# Fitting a minibinder to a PilZ domain-containing protein

A surface that mixes exposed hydrocarbon, charged side chains and open peptide backbone poses an awkward chemical problem. A binder must cover the nonpolar groups while replacing the hydrogen bonds that polar groups give up when water leaves. The target here, a PilZ domain-containing protein from Gammaproteobacteria, presented such a surface to a 68-residue minibinder.

Target sequence: MEGVSSKLKSWWQQKNTTKSEPVQTVSEEVMHLFRLRREHRLLQARFSGVEDVFQSLLLEVDLEQNRLLLDEPFPHRFPVQSWVGRRIKVSTSEGGLATRFESRVCDLVQLDQASALVLEMPRDIMAAQRRHHFRVIVNRRMPVDAVVRLPGQGNLAATVLDLSASGIRLSIPGAFSVLEEDAKLCLRLGAESPMVSLLSVRNLMPSTQEDDYTEVGAMMSGLNSSQLKTIERFLVRMQRAQRQQELEAGLA

Starting binder sequence: MEISKRMILRILKRDGGPIYLMGNRLRFKKDPKTGKVTGASLDAPDIEVKASVSKDYVKVDFSPKKKR

All structures and effects on binding were computed predictions, with none measured experimentally.

In the starting complex, the binder's first helix laid M7 against target Q55, S56 and L57, and paired R10 with target D71. The binder's second strand ran beside target E39, H40 and R41. Mutations always refer to the binder, and each variant was compared with the working design, the best sequence up to that point.

## The second strand and its surroundings

Predicted binding to the target, given P18S/D61E, stayed level. In the loop before the second strand, serine kept the hydrogen bond that proline had made to target H40, as a bond made through the backbone allows. In the sixth strand, D61 had only grazed target R149 and N155, and the longer glutamate found no steady partner. Binder M22 lost its packing on target C186, and binder F62 its backbone bond to target R149, at no apparent net cost. Neither mutation was kept.

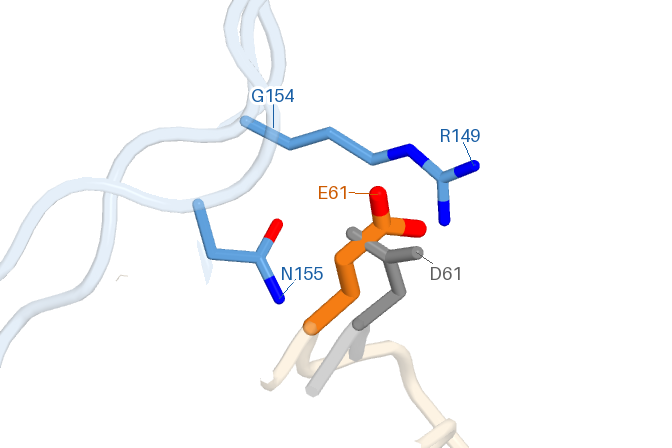
D61E beside target R149, G154 and N155, with the old side chain in gray, the new one in orange and target residues in blue. The close-ups each come from a single predicted structure, whose polar contacts are dashed; a bond that most other predictions lack is treated as absent in the text.

There was reason to expect that L26V made binding stronger. Neither residue at this third-strand position touched the target steadily, but the binder shifted its pose. Binder Y20 gained a backbone hydrogen bond with target H40 and binder L21 settled against target L42, while binder M22 left target V147 and C186, and binder I47 also left C186. The smaller, β-branched valine suits a strand and may have acted indirectly, through the binder's own packing. This variant became the working design.

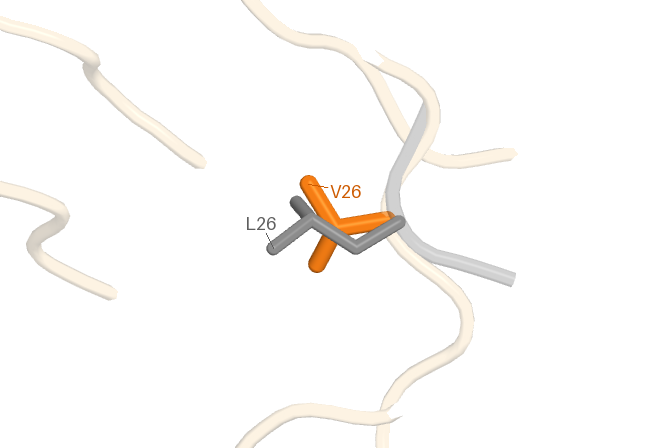
L26V, with the old binder laid onto the new pose and no target residue near enough to draw.

## Packing against target F74 and H40

Given Y57A, the binder was predicted to bind the target no differently. The sixth-strand tyrosine had rested against target F74, and alanine still reached that ring, although binder I3 lost its packing on target L42. An aromatic side chain therefore seemed dispensable here. With no gain in prospect, the working design retained tyrosine.

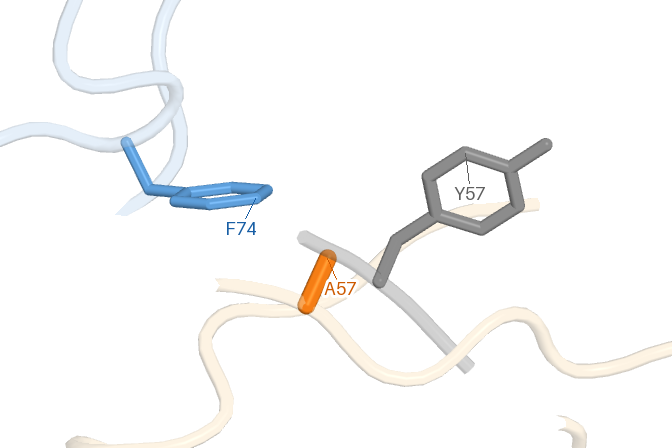
Y57A beside target F74.

With I11V/Y20V, predicted binding rose. In the helix, V11 kept isoleucine's contact with target H40 but gave up that with target L57. In the second strand, Y20 had leaned on target R41 and paired its backbone with target E39 and H40. V20 packed against both E39 and R41, and its backbone paired with target H40 and L42. Elsewhere, binder R6, M7 and P18 lost interactions with target H76, L42 and H40, respectively.

Valine favors an extended backbone, so better strand pairing was a plausible explanation, but neither mutation was tested alone and the credit could not be divided. Both were carried forward.

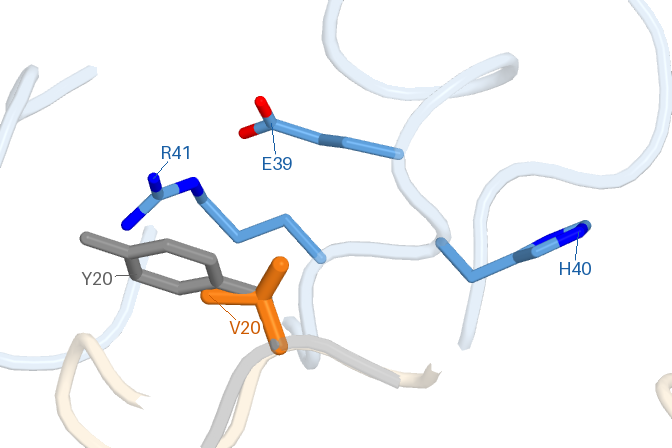
Y20V beside target E39, H40 and R41, with the old binder laid onto the new pose.

## The first strand and target Q55

S4N was expected to make binding weaker. Serine had lain against target F74, and asparagine kept that contact while adding a backbone hydrogen bond to target Q55. Nearby, however, binder M7 lost its packing on target Q55 and S56 and picked up target L42. The larger amide may have disturbed the seating of the helix by more than the new bond could repay. S4 was retained.

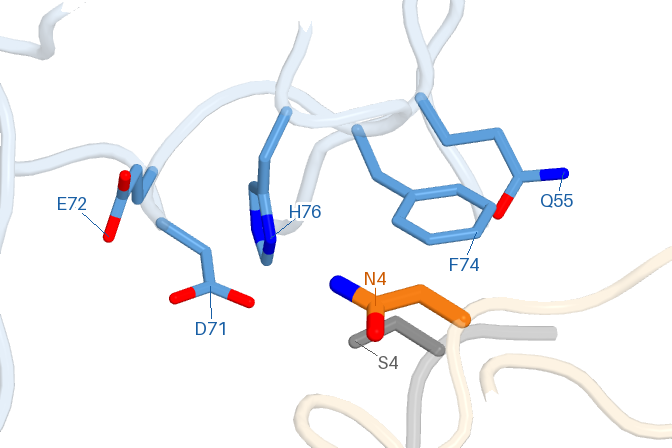
S4N among target Q55, D71, E72, F74 and H76.

Given E2S, the binder was predicted to bind far worse. Both residues bonded to target Q55 through the backbone, so the local contacts did not explain so large an effect. Farther away, binder V20 lost its backbone pairing with target L42, while binder P18 regained its bond to target H40. Glutamate may have helped to position the second strand indirectly, and it stayed in the working design.

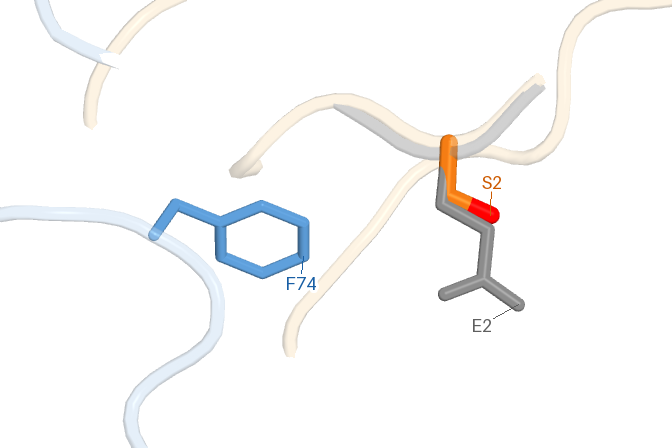
E2S with target F74, the old binder laid onto the new pose.

## The paired strand and the periphery

Computed binding, given I19A, dropped sharply. Isoleucine and alanine alike only brushed target E39 and H40, yet the pose moved. Binder V20 lost its backbone pairing with target H40 and L42, and binder L21 came away from L42. New packing of binder M7 on target F74 and binder R10 on target A114 evidently did not compensate. The bulk of I19 probably braced the second strand within the binder, illustrating how a residue can support an interface that it hardly touches. The mutation was dropped.

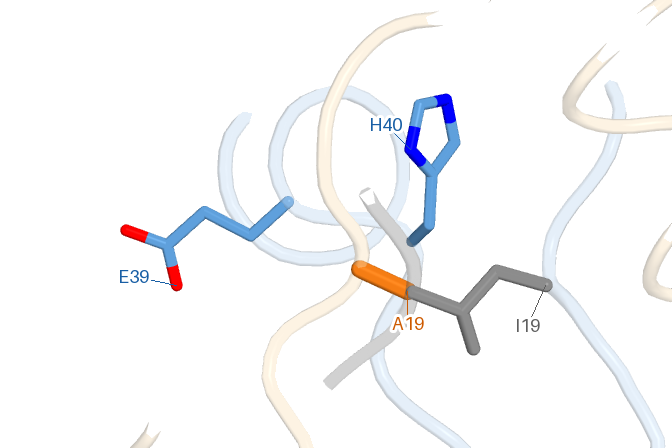
I19A beside target E39 and H40.

There was reason to expect that S63K made binding neither stronger nor weaker. The pose shifted, but neither serine nor lysine at this sixth-strand position held a steady contact with the target. The added charge presumably remained in water, and the working design was unchanged.

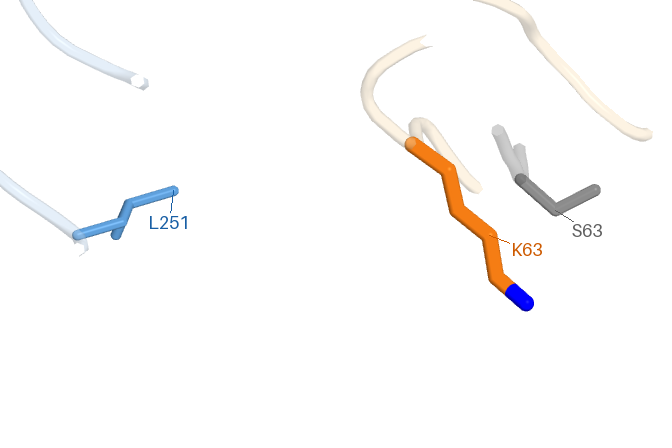
S63K with target L251.

Given L21I, the binder was predicted to bind the target better. Leucine had packed against target L42 from the second strand, whereas isoleucine only skimmed target L42 and E94. As the pose adjusted, binder M7 gained contact with L42, and binder R14 was no longer close to the like charge of target R37. The benefit may have come from this reseating, together with the preference of β-branched residues for strands. L21I joined the working design.

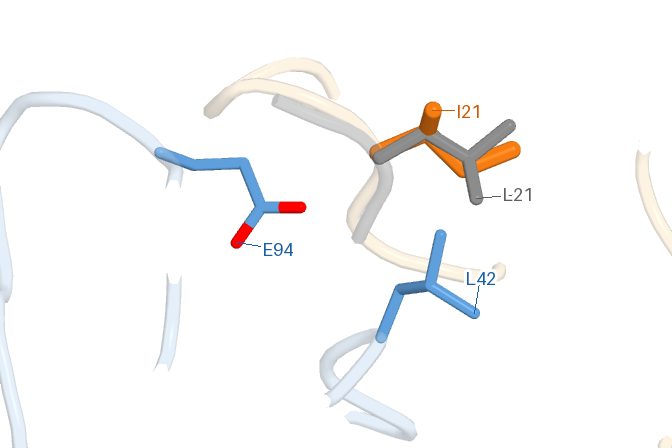
L21I beside target L42 and E94, with the old binder laid onto the new pose.

## Side chains of the first and second strands

With E2K/I3E, predicted binding fell steeply. Binder E2 had made a backbone bond to target Q55, and binder I3 had lightly touched target L42, Q55 and F74. The variant could not be placed reliably on the target, so its contacts were unknown. Reversing one charge or setting another near nonpolar groups could each have been costly, and the effects could not be separated. The pair was discarded.

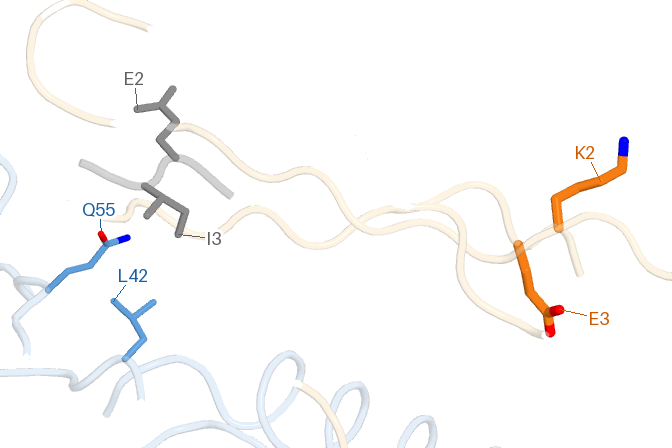
E2K/I3E beside target L42 and Q55, with the variant laid onto the earlier design's pose.

S4V/I19R was expected to make binding much weaker. S4 had rested on target F74 and I19 had grazed target E39 and H40, but no dependable pose emerged for their replacements. Arginine would be a poor substitute for a nonpolar brace, consistent with the alanine result at position 19. Position 4 had also proved sensitive, however, so either mutation could have contributed. Neither was kept.

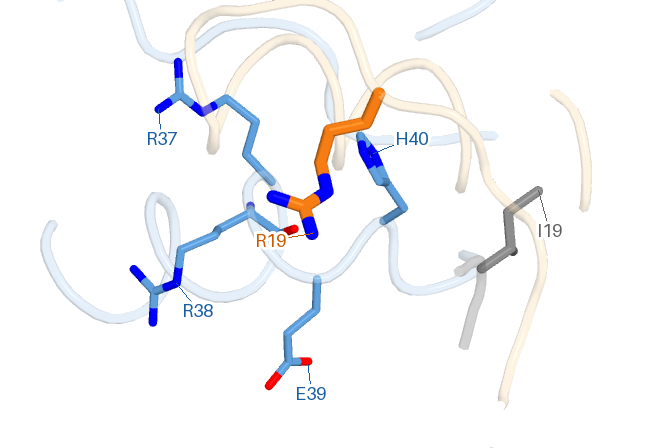
I19R beside target R37, R38, E39 and H40, with the variant laid onto the earlier design's pose.

## Around target H40 and an outlying binder loop

Given V20A/D46E, the binder was predicted to bind worse. A20 preserved the backbone pairing with target H40 and L42 and the packing on target R41, but lost valine's contact with target E39. Binder loop residue 46 had no steady partner as either acid. In the shifted pose, binder S4 gained a backbone bond to target Q55, and binder R14 again approached target R37. Alanine's smaller surface and weaker strand preference offered the likelier explanation, although D46E could not be excluded. The working design stood.

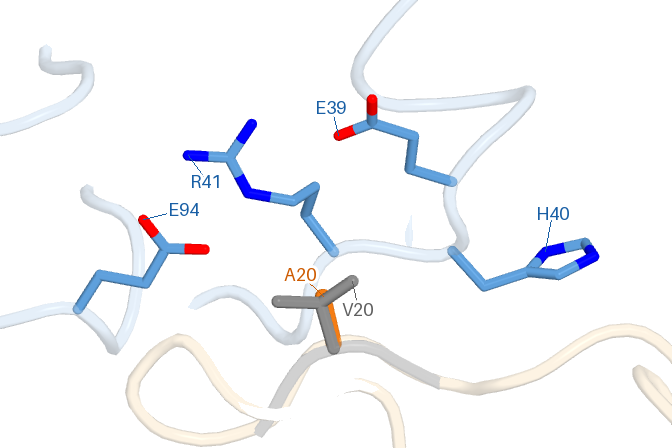
V20A among target E39, H40, R41 and E94, with the old binder laid onto the new pose.

Modelled binding, given P18L, dropped. Both residues made only glancing contact with target E39 and H40, and the variant even added packing of binder R6 on target A114 and binder I21 on target L42. The contacts thus did not explain the loss. Because serine had earlier been tolerated here alongside D61E, leucine's bulk seemed a likelier cause than a strict need for proline. P18 was retained.

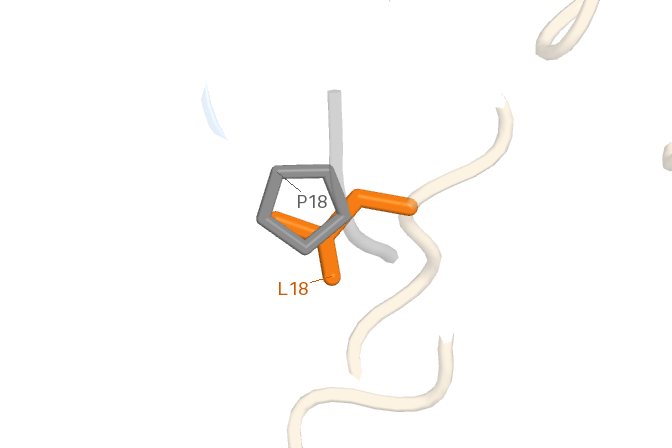
P18L, with no target residue near enough to draw.

There was reason to expect that D46N left binding about the same. Neither aspartate nor its neutral amide counterpart engaged the target steadily, although the pose shifted and binder I21 came to rest on target L42. The charge on this loop appeared to matter little, which fitted the suspicion that V20A had caused the earlier decline. D46N was not carried forward.

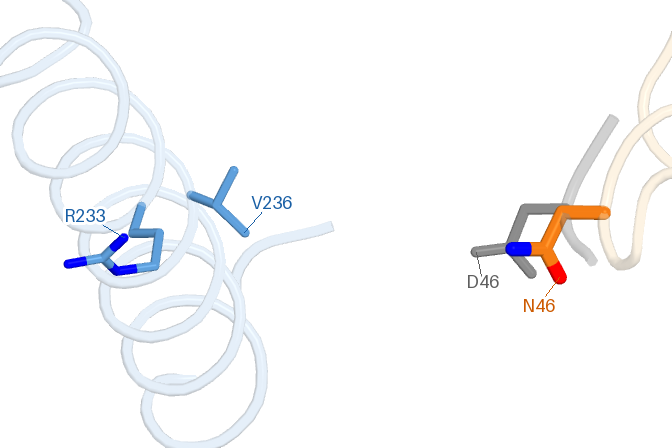
D46N with target R233 and V236.

Given V11K, the binder was predicted to bind less well. Lysine kept valine's packing on target H40 and added a hydrogen bond to it, but binder D15 lost both its hydrogen bond and its packing with that histidine. As the pose moved, binder V20 also lost target E39, while binder R10, P18 and I19 gained packing on target D112, H40 and L57, respectively. Lysine seemed to displace an existing partner of H40, and may also have paid to shed water from its charge. V11 was retained.

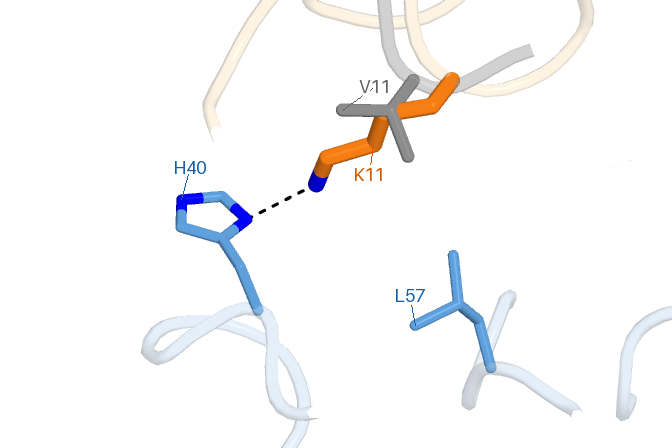
V11K beside target H40 and L57.

## The interface as a whole

The best design overall carried I11V/Y20V/L21I/L26V. It was predicted to bind far better than the starting sequence, and its interface was modelled with confidence.

Final binder sequence: MEISKRMILRVLKRDGGPIVIMGNRVRFKKDPKTGKVTGASLDAPDIEVKASVSKDYVKVDFSPKKKR

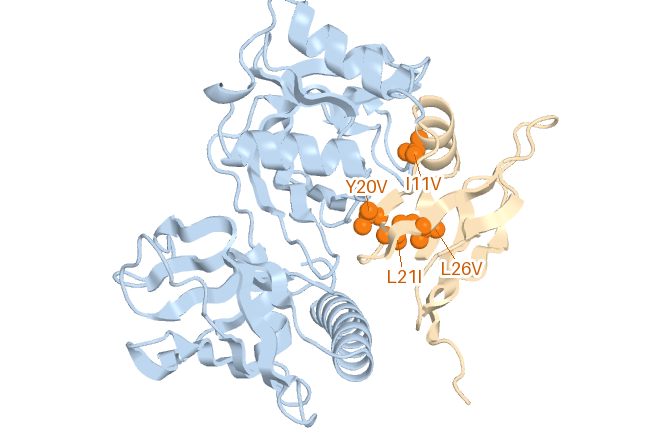
The final complex, with the target in pale blue, the binder in pale orange and the side chains of I11V/Y20V/L21I/L26V as orange spheres.

The predictions favored a binder that paired a strand with the backbone of target H40 and L42. Valine at binder position 20 supplied that pairing while covering target E39 and R41. Nonpolar, β-branched residues at binder positions 19, 21 and 26 appeared to support the arrangement despite little direct contact.

On the helix, binder M7 covered target L42, Q55, S56 and L57, while a compact nonpolar residue at position 11 shared target H40 with binder D15. Binder R10 formed salt bridges with target D71 and D112, and binder R14 with target E60 and D112. M7, R10, R14 and D15 were never varied, so their importance rested on modelled contacts alone. In the first strand, the predictions favored glutamate at position 2, bonded through its backbone to target Q55, and a small serine at position 4 against target F74.

The substitutions tried at binder positions 57 and 63, and the neutralization of 46, made little predicted difference. The predictions argued against shrinking I19 and probably V20, enlarging S4 or P18, replacing E2, and placing a charge at position 11 or, less certainly, at 3 or 19.